# Designing a minibinder for the REase associating with pPIWI RE domain-containing protein

The target is the REase associating with pPIWI RE domain-containing protein from Streptosporangiaceae, or possibly one domain of it. The site poses a mixed chemical problem. Part of it is greasy: Leu41 on a strand, Leu78 and Leu82 on a helix, and Pro38 and Ile39 on a loop. Part is aromatic, with Tyr54, Trp61, Trp86, Trp89 and Trp141, and close to these lie His59, His92 and His94, which can be greasy or polar partners. Running through it all is exposed backbone that wants hydrogen bonds.

Target sequence: MNIRPVPLTYKGVTFRSTLEADWAATLDELGIYWQYEPIALQLPSGQHYLPDFYLPTLHTWAEVKGPHWERLDKPLELAKTLAVDWPGWQTHIHVVILEAAGPGDAASWRAPDTTGWGDLWLTDCGDCGLWTWITADGKCWRCGHTGGGTHPLYWPATANQQHSNGPGYPTLTMTRAPRPEQS

The binder is a 90-residue minibinder. Its third helix lies over the aromatic region and the Pro38 loop, and its fourth strand pairs with the target strand at Gln42, through the backbones of Leu67 and Val69. The side chains of Ser62 and Arg71 also hydrogen-bond to target backbone, at Pro38 and at Lys80, Thr81 and Ala83.

Starting design: MSARLSEEEARALLRELVGDDADAVLEAASEVELDEETGHLYVFVDTPEGAAEVFRIAAEHSDSVSLFVDRDEDGYPVLILNNGRPRRRR

Predicted starting complex, target first:
Amino acid sequence: MNIRPVPLTYKGVTFRSTLEADWAATLDELGIYWQYEPIALQLPSGQHYLPDFYLPTLHTWAEVKGPHWERLDKPLELAKTLAVDWPGWQTHIHVVILEAAGPGDAASWRAPDTTGWGDLWLTDCGDCGLWTWITADGKCWRCGHTGGGTHPLYWPATANQQHSNGPGYPTLTMTRAPRPEQS
Amino acid sequence: MSARLSEEEARALLRELVGDDADAVLEAASEVELDEETGHLYVFVDTPEGAAEVFRIAAEHSDSVSLFVDRDEDGYPVLILNNGRPRRRR
Repeated sequence: MNIRPVPLTYKGVTFRSTLEADWAATLDELGIYWQYEPIALQLPSGQHYLPDFYLPTLHTWAEVKGPHWERLDKPLELAKTLAVDWPGWQTHIHVVILEAAGPGDAASWRAPDTTGWGDLWLTDCGDCGLWTWITADGKCWRCGHTGGGTHPLYWPATANQQHSNGPGYPTLTMTRAPRPEQS
Repeated sequence: MSARLSEEEARALLRELVGDDADAVLEAASEVELDEETGHLYVFVDTPEGAAEVFRIAAEHSDSVSLFVDRDEDGYPVLILNNGRPRRRR
């Protein structure tokens, strides 16, 4: 028996799965704006890709890892297409995979092509105040500042699970979107 | 065949696609070209902020605008806006 994702309506949007709705609720708790399935993209390969979210203030497309067989080839192609080695651009994450891992629905995320874990933190930058990804260079892509503001540098939960000495870094617990009452 | 547009020409065509957001697209773009065969507008961007602004606007007009993401011949992103029809070979 295949277990199908259960649609869930949250803030007037019907998400294809409860995990997607929970991510929307989690982003709301952080004050991060999101657009659900805002527009299908045609990629250079000719393939069509409808990312689950666009996060305008992070300048990031997001794909939620769900129960379906979802390939990373489309988010990877998008990430590669948007990766620019232009002078003056700092490291920026254009595409992220959002997931939940471990007990208590700890939030996790990764870049589509990384084989490494734990070098992608999420925080509100301590200098510019905007949400940002922090990568191995340790810097906000907008202003170069290192360190969080009103939030710590959140570590993805899967990185803790894969490192043998689980570093005790702060993780983000997902907020669950309200489920409908049973009748 | 594509052709570089004057700012006035680009604004007029962009206004047909994204309405009052046309000026924001022009500010985000380094250049706009028209593919005369398809009517598609090629919006060249050279910053992450410019690309993000075009993405935001395209998403707000998603019932009338399609968006293709590609790279130009120099390896920079180009965002291609059209009237909801996909490109034939891309």

Structures and outcomes alike are computed, resting on a model's own rating of each interface, and nothing here has been measured. Each round changes the template, meaning the best design so far, and a variant replaces it only if it is predicted to bind better.

## Round 1: D46A/A58K

D46A sits in the loop before helix 3, and A58K sits on the helix itself. Together they are predicted to be strongly damaging, and the template stays. In the template, Asp46 lightly touches the target's Trp86 and Ala58 lightly touches Ile39. With both changed, the model can't settle on a way for the binder to dock. A long, charged lysine is probably a poor neighbor for greasy Ile39, but the pair can't be separated.

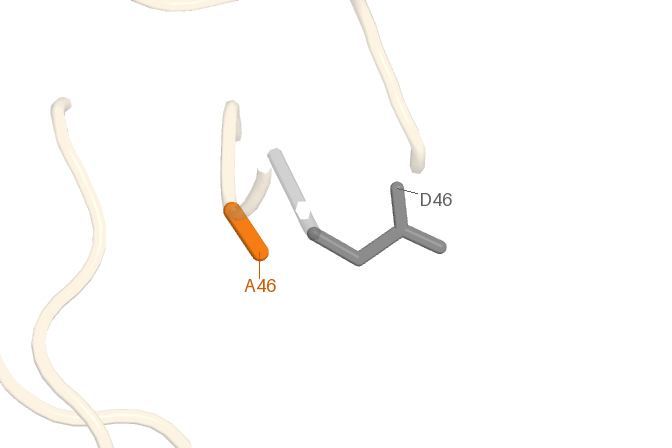
Close-up of D46A laid onto the earlier design's pose, old side chain gray and new one orange, with no target residue close enough to be drawn. The close-ups each come from a single predicted structure, whose polar contacts are dashed; the text follows the consensus of the predictions, so the two can differ.

## Round 2: A52F

A52F puts a large aromatic ring in the middle of helix 3. Computed binding goes down, so the template is kept. Ala52 rests against the target's His59; Phe52 keeps that contact and adds Trp141. On paper this is a richer interface, and the contacts don't explain the drop.

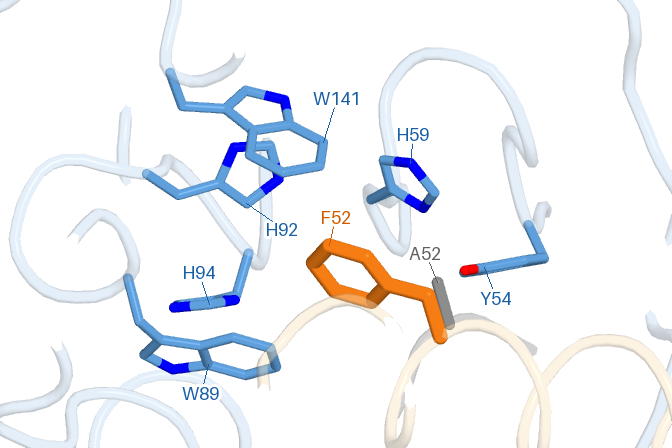
Close-up of A52F with target residues Tyr54, His59, Trp89, His92, His94 and Trp141.

## Round 3: A58R/F68L

A58R returns to the helix position near Ile39, and F68L trims an aromatic ring on strand 4. The pair is predicted to be badly damaging, and the template is unchanged. Phe68 normally covers the target's Gln42, while Ala58 only grazes Ile39. The variant has no reliable docked position. Arginine brings charge and bulk to a small, greasy spot, which may hurt as lysine may have in round 1, though losing the Phe68 ring could matter too.

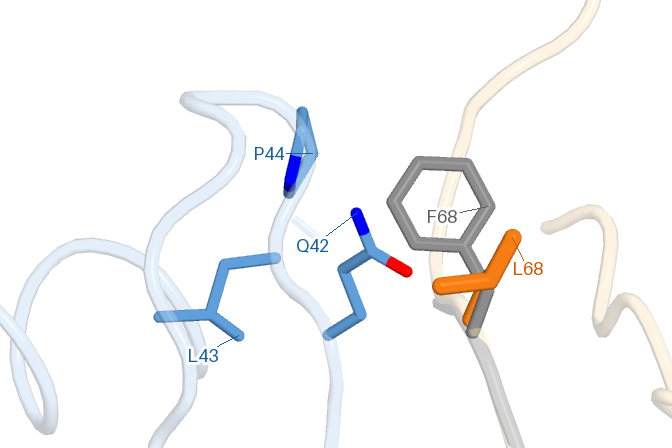
Close-up of F68L laid onto the earlier design's pose, with target residues Gln42, Leu43 and Pro44.

## Round 4: V69L

V69L is a small change on strand 4, one greasy side chain for a slightly longer one. Computed binding goes down, and the template holds. Val69 nestles among the target's Leu41, Leu78, Thr81 and Leu82. Leu69 loses all four side-chain contacts and keeps only the backbone hydrogen bonding with Gln42. The likely reason is fit: the longer side chain doesn't settle where valine did.

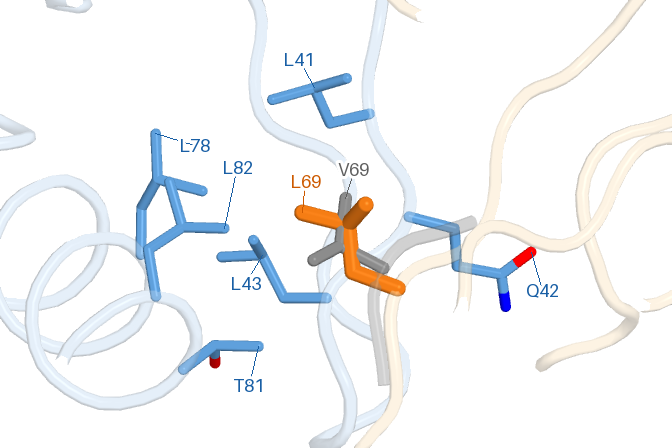
Close-up of V69L with target residues Leu41, Gln42, Leu43, Leu78, Thr81 and Leu82.

## Round 5: T47L/V69I

T47L adds a greasy side chain just ahead of helix 3, and V69I tries another shape on strand 4. Together they lower computed binding, and the template remains. Leu47 gains a contact with Trp86 that threonine lacked, and Ile69 keeps Leu41, Leu78 and Leu82 but loses Thr81. Elsewhere, Pro48 lets go of Trp141, Phe55 of Leu82 and Tyr76 of Val84. The new contact at Trp86 probably doesn't repay those losses.

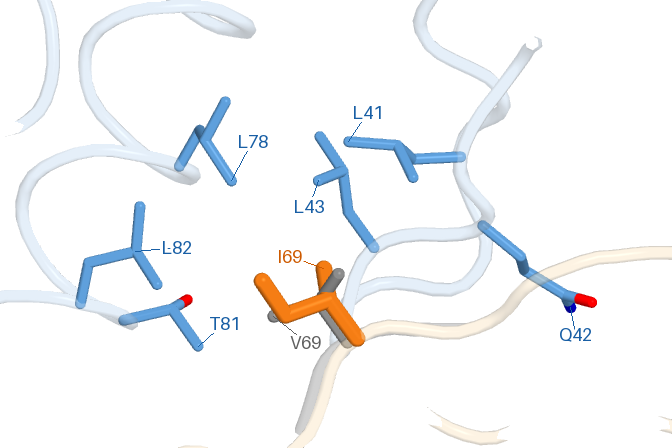
Close-up of V69I with target residues Leu41, Gln42, Leu43, Leu78, Thr81 and Leu82.

## Round 6: E60K/L67Y/D70Q/P77D

This round changes the end of helix 3 (E60K), two places on strand 4 (L67Y and D70Q) and one on strand 5 (P77D). The set is predicted to be severely damaging, and the template stands. Before the change, Glu60 brushes Gln35, Leu67 covers Leu41, Asp70 sits against Pro44 and Pro77 against Val84. Afterward no dependable docking remains. Placing a charged aspartate against greasy Val84 is a plausible part of the problem, but four simultaneous changes hide the culprit.

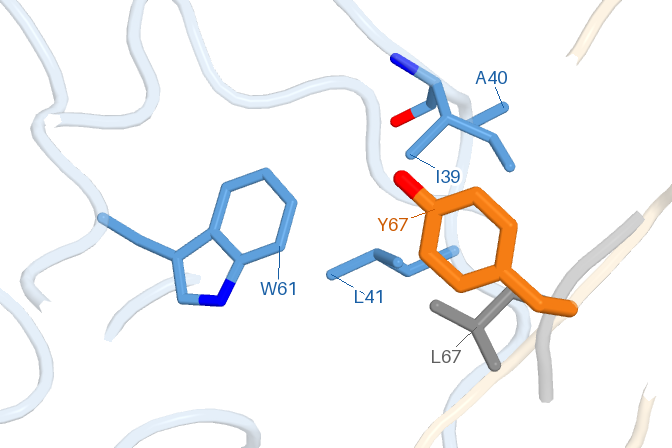
Close-up of L67Y laid onto the earlier design's pose, with target residues Ile39, Ala40, Leu41 and Trp61.

## Round 7: D46Y/R56L/R87L/R90T

Here four charged residues become uncharged: D46Y before helix 3, R56L on it, and R87L and R90T in the C-terminal tail. Computed binding falls steeply, and the template is retained. The original contacts are faint: Asp46 with Trp86, Arg56 with Tyr54, Arg87 with Gln42, and nothing lasting for Arg90. The variant gives no trustworthy docked structure, and such light contacts don't account for so large a fall.

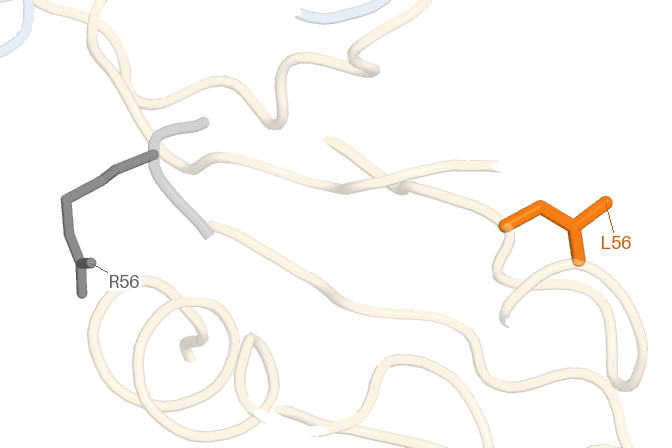
Close-up of R56L laid onto the earlier design's pose, with no target residue close enough to be drawn.

## Round 8: V69L/R89D

V69L comes back, now joined by R89D in the arginine-rich tail. The pair is predicted to be advantageous and becomes the new template. Leu69 again gives up Leu78, Thr81 and Leu82, but this time it holds Leu41 as well as the backbone pairing with Gln42. Position 89 has no steady target contact before or after. Since V69L alone lowers computed binding in round 4, R89D makes the difference here. It may help by easing the crowding of positive charge in the tail, but no contact shows how.

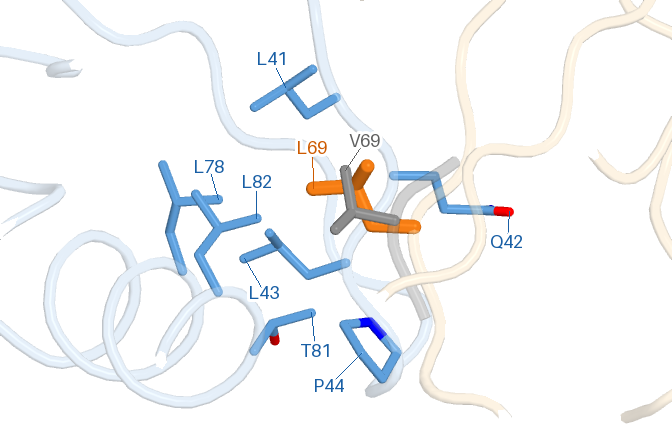
Close-up of V69L with target residues Leu41, Gln42, Leu43, Pro44, Leu78, Thr81 and Leu82.

## Round 9: A59R/R87K

A59R places a long, charged side chain near the end of helix 3, and R87K swaps one positive charge for another in the tail. Together they are predicted to be highly damaging, so the round 8 design remains the template. Ala59 sits snugly against the target's Pro38, and Arg87 only skims Gln42. The variant has no convincing docked position. Arginine is probably too large and too polar for the spot beside Pro38, although R87K isn't tested separately.

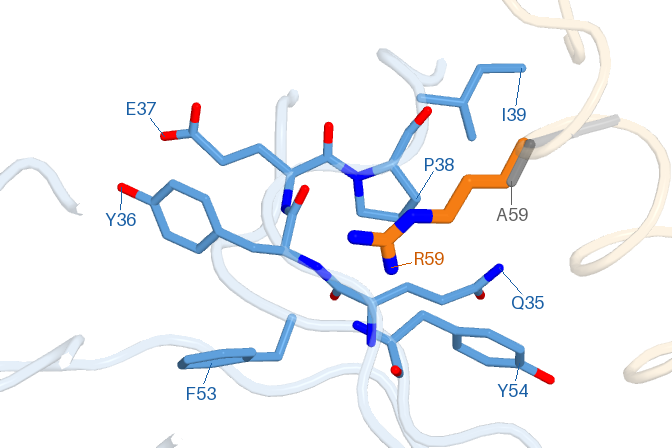
Close-up of A59R laid onto the earlier design's pose, with target residues Gln35, Tyr36, Glu37, Pro38, Ile39, Phe53 and Tyr54.

## Round 10: F68H

F68H replaces one ring with a smaller, more polar one on strand 4. Computed binding goes down, and the template doesn't change. Phe68 lies against Gln42. His68 stays there and adds a hydrogen bond to the same residue. The extra bond evidently isn't enough in the model's view, perhaps because histidine gives up some of phenylalanine's greasy surface.

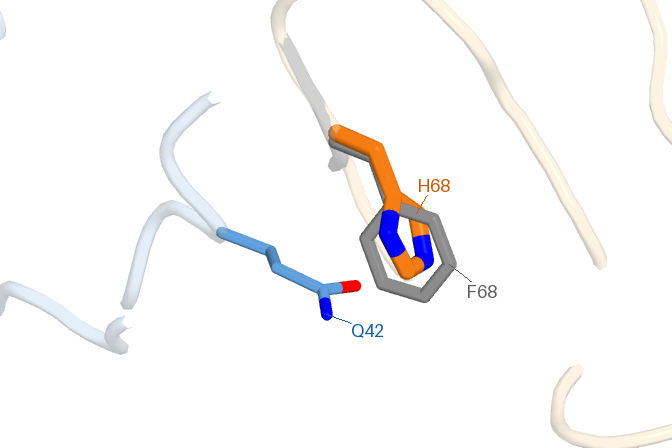
Close-up of F68H with target residue Gln42.

## Round 11: F55Q/A59V/D70M/R87E

Two mutations fall on helix 3 (F55Q and A59V), one on strand 4 (D70M) and one in the tail (R87E). The combination is predicted to be very damaging, and the template is kept. Phe55 contacts Tyr54, Trp61 and Leu82, and Ala59 contacts Pro38. Asp70 grazes Pro44 and Thr81, while Arg87 grazes Gln42. With all four changed, the model finds no firm docking, and nothing in the contacts says which mutation is to blame.

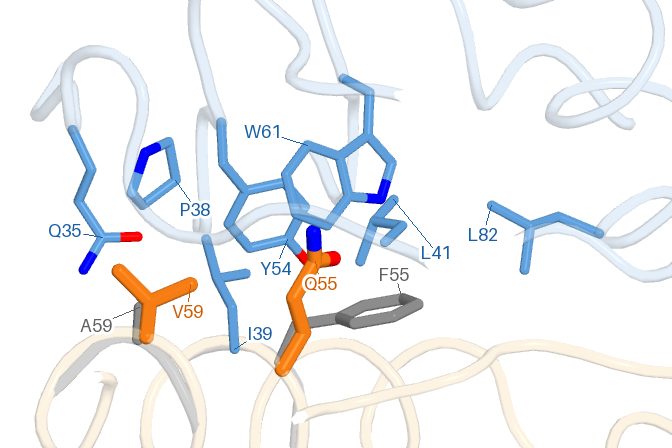
Close-up of F55Q and A59V laid onto the earlier design's pose, with target residues Gln35, Pro38, Ile39, Leu41, Tyr54, Trp61 and Leu82.

## Round 12: E49R

E49R reverses a charge near the start of helix 3. Computed binding goes down, and the template stays in place. Glu49 touches the target's His59 and Trp89. Arg49 leaves both for Trp141, which brings it close to the target's Arg142. Two positive charges side by side repel, and this is the likely cost. Tyr76 picks up a contact with Pro87, but that doesn't rescue the design.

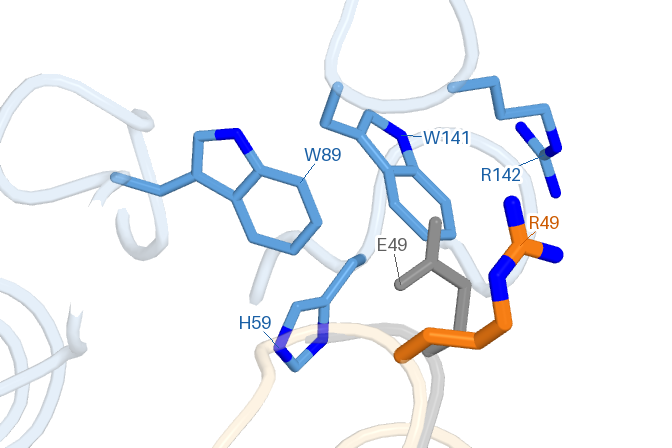
Close-up of E49R with target residues His59, Trp89, Trp141 and Arg142.

## Round 13: A59V

A59V, tested alone, makes a small greasy residue on helix 3 slightly larger. It is predicted to be advantageous and joins V69L/R89D in the template. Ala59 reaches only Pro38, whereas Val59 reaches Pro38 and Ile39. The added greasy surface suits this loop, which probably explains the gain. It comes even though Glu49 loses His59 and Leu69 loses Leu41.

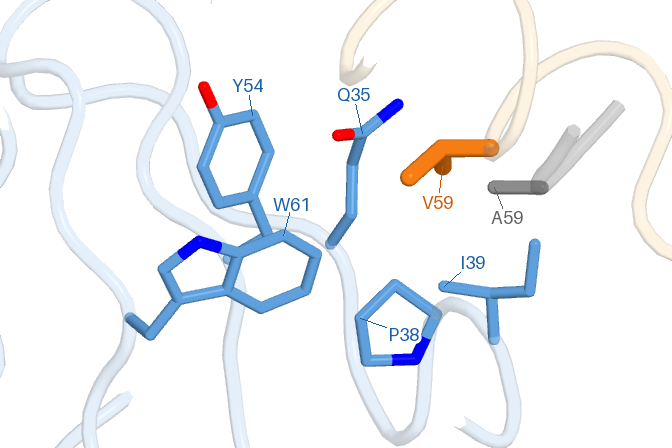
Close-up of A59V with target residues Gln35, Pro38, Ile39, Tyr54 and Trp61.

## Round 14: D46S/A51G/Y76R/R90L

The mutations are D46S before helix 3, A51G on the helix, Y76R on strand 5 and R90L at the tail's end. Computed binding drops sharply, and the round 13 design stays as the template. Tyr76 sits against the target's Pro87, while Arg76 moves to Trp86. Ser46 still brushes Trp86 but loses Pro87, position 51 has no steady contact either way, and Leu90 loses a faint touch on Pro44. The whole binder also shifts on the target, so no single mutation can be held responsible.

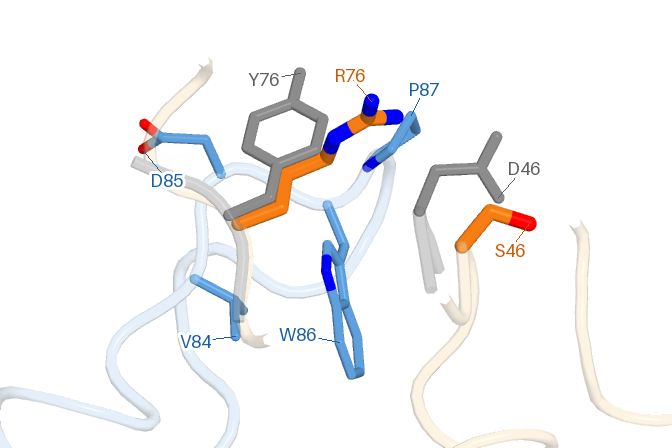
Close-up of D46S and Y76R with target residues Val84, Asp85, Trp86 and Pro87.

## Round 15: Y76R

Y76R now stands alone. It is predicted to be strongly damaging, and the template is untouched. Tyr76 rests on Pro87, and Arg76 finds no lasting partner on the target. Aromatic rings pair well with proline, so losing the ring is the probable cause.

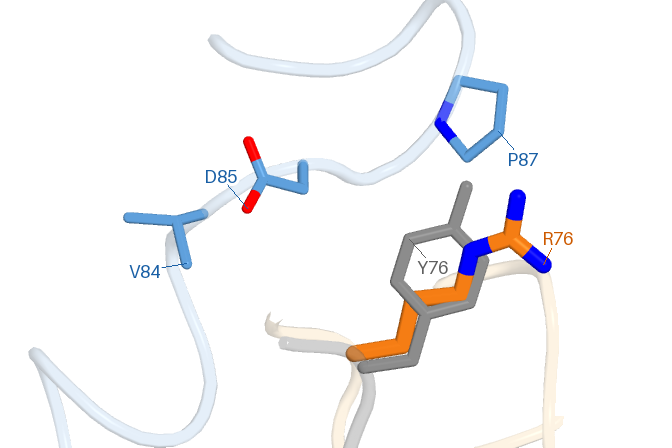
Close-up of Y76R with target residues Val84, Asp85 and Pro87.

## Round 16: T47S/Y76R

Y76R is paired with T47S, a slight trim in the loop before helix 3. Computed binding goes down, though less steeply than with Y76R alone, and the template carries on. Ser47 grazes Trp86 just as Thr47 does. Arg76 keeps only faint contacts with Val84 and Pro87, a weak substitute for tyrosine's firmer hold. Adding T47S softens the damage, but its unchanged contact doesn't show why.

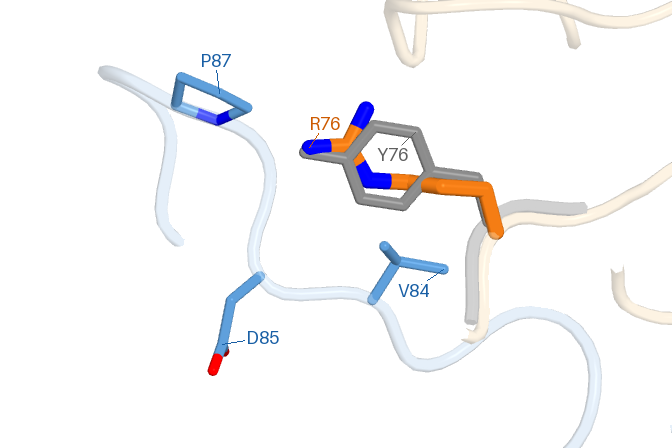
Close-up of Y76R with target residues Val84, Asp85 and Pro87.

## Round 17: F55V

F55V shrinks the aromatic residue at the center of helix 3. It is predicted to be seriously damaging, and the template remains as before. Phe55 spans Trp61 and Leu82. Val55 keeps Trp61 and meets Tyr54, but loses Leu82. Leu69 regains Leu41, which isn't enough to compensate. Valine is smaller and has no ring, so it probably fills this space poorly.

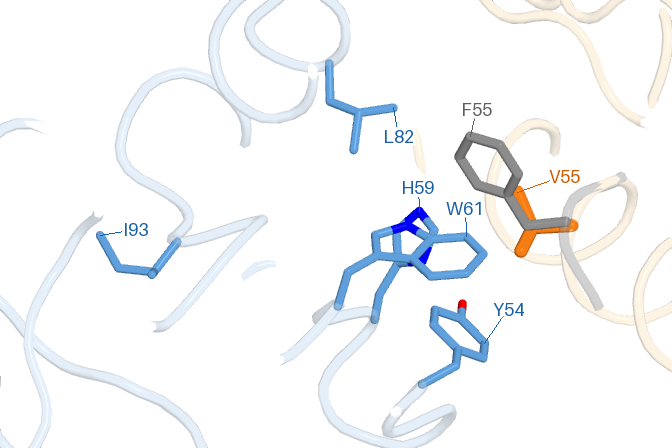
Close-up of F55V with target residues Tyr54, His59, Trp61, Leu82 and Ile93.

## Round 18: A52F/F55Q/P86L/R87E

A52F and F55Q change neighboring turns of helix 3, while P86L and R87E change the tail. Together they are predicted to be advantageous, and this design becomes the template. Ala52 touches only His59; Phe52 reaches His59, His92, His94 and Trp141. Gln55 loses Leu82 but keeps Trp61 and adds a hydrogen bond to it. Val59 trades Ile39 for Tyr54. Leu86 makes no steady contact, and Glu87 drops the faint touches Arg87 had on Gln42 and Leu43. An aromatic ring among histidines and a tryptophan is a natural match, but the gain belongs to the set, since A52F alone lowers computed binding in round 2.

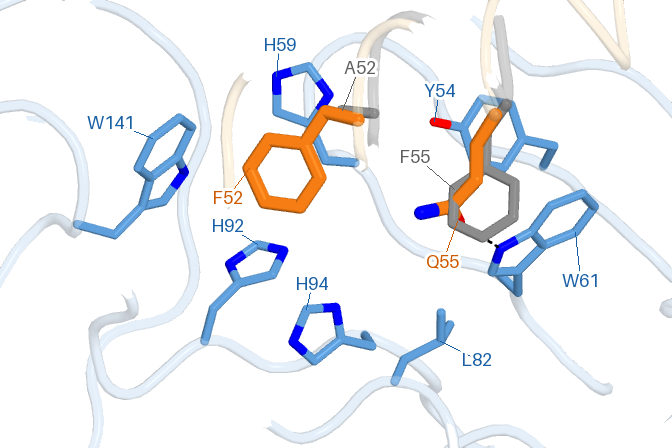
Close-up of A52F and F55Q with target residues Tyr54, His59, Trp61, Leu82, His92, His94 and Trp141.

## The final design

The round 18 design is the best overall, and its computed binding is far above the starting point. It carries A52F, F55Q, A59V, V69L, P86L, R87E and R89D.

Final design: MSARLSEEEARALLRELVGDDADAVLEAASEVELDEETGHLYVFVDTPEGAFEVQRIAVEHSDSVSLFLDRDEDGYPVLILNNGRLERDR

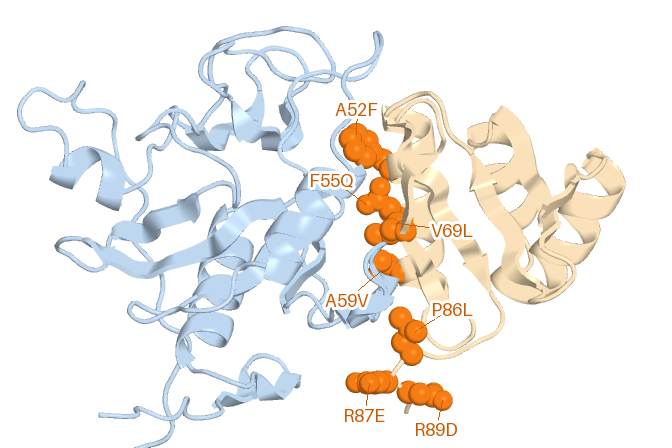
The whole final complex, target pale blue and binder pale orange, with the side chains that differ from the start as orange spheres.

## What this target wants from a binder

The predictions favor a helix that matches the target's surface patch by patch. Position 59 wants a modest greasy side chain against Pro38: valine improves on alanine, while arginine appears in a failed pair. Position 52 can hold a phenylalanine among His59, His92, His94 and Trp141, but only the version with F55Q, P86L and R87E is favored. Position 55 faces Trp61. Phenylalanine serves there, valine does not, and glutamine is favored in one combination and fails in another. Position 49 is better as glutamate than as arginine, which comes too close to Arg142.

On strand 4, the backbone pairing with Gln42 persists in the final design. Phenylalanine at 68 is preferred to histidine, and leucine at 69 pays off only alongside R89D. Leu67, against Leu41, changes only within a failed group, so its own importance is unproven. On strand 5, position 76 wants tyrosine near Val84, Trp86 and Pro87, and arginine lowers computed binding every time it appears there. Ser62 and Arg71, never varied, keep their side-chain hydrogen bonds to the target's backbone throughout the favored designs.

What to avoid, on these predictions, is long positive side chains facing Ile39, Pro38 or Arg142, with the caveat that the first two cases rest on combined mutations. The tail deserves attention as well: swapping arginine for aspartate at 89 helps beside V69L without any visible contact, a reminder that contacts alone don't tell the whole story.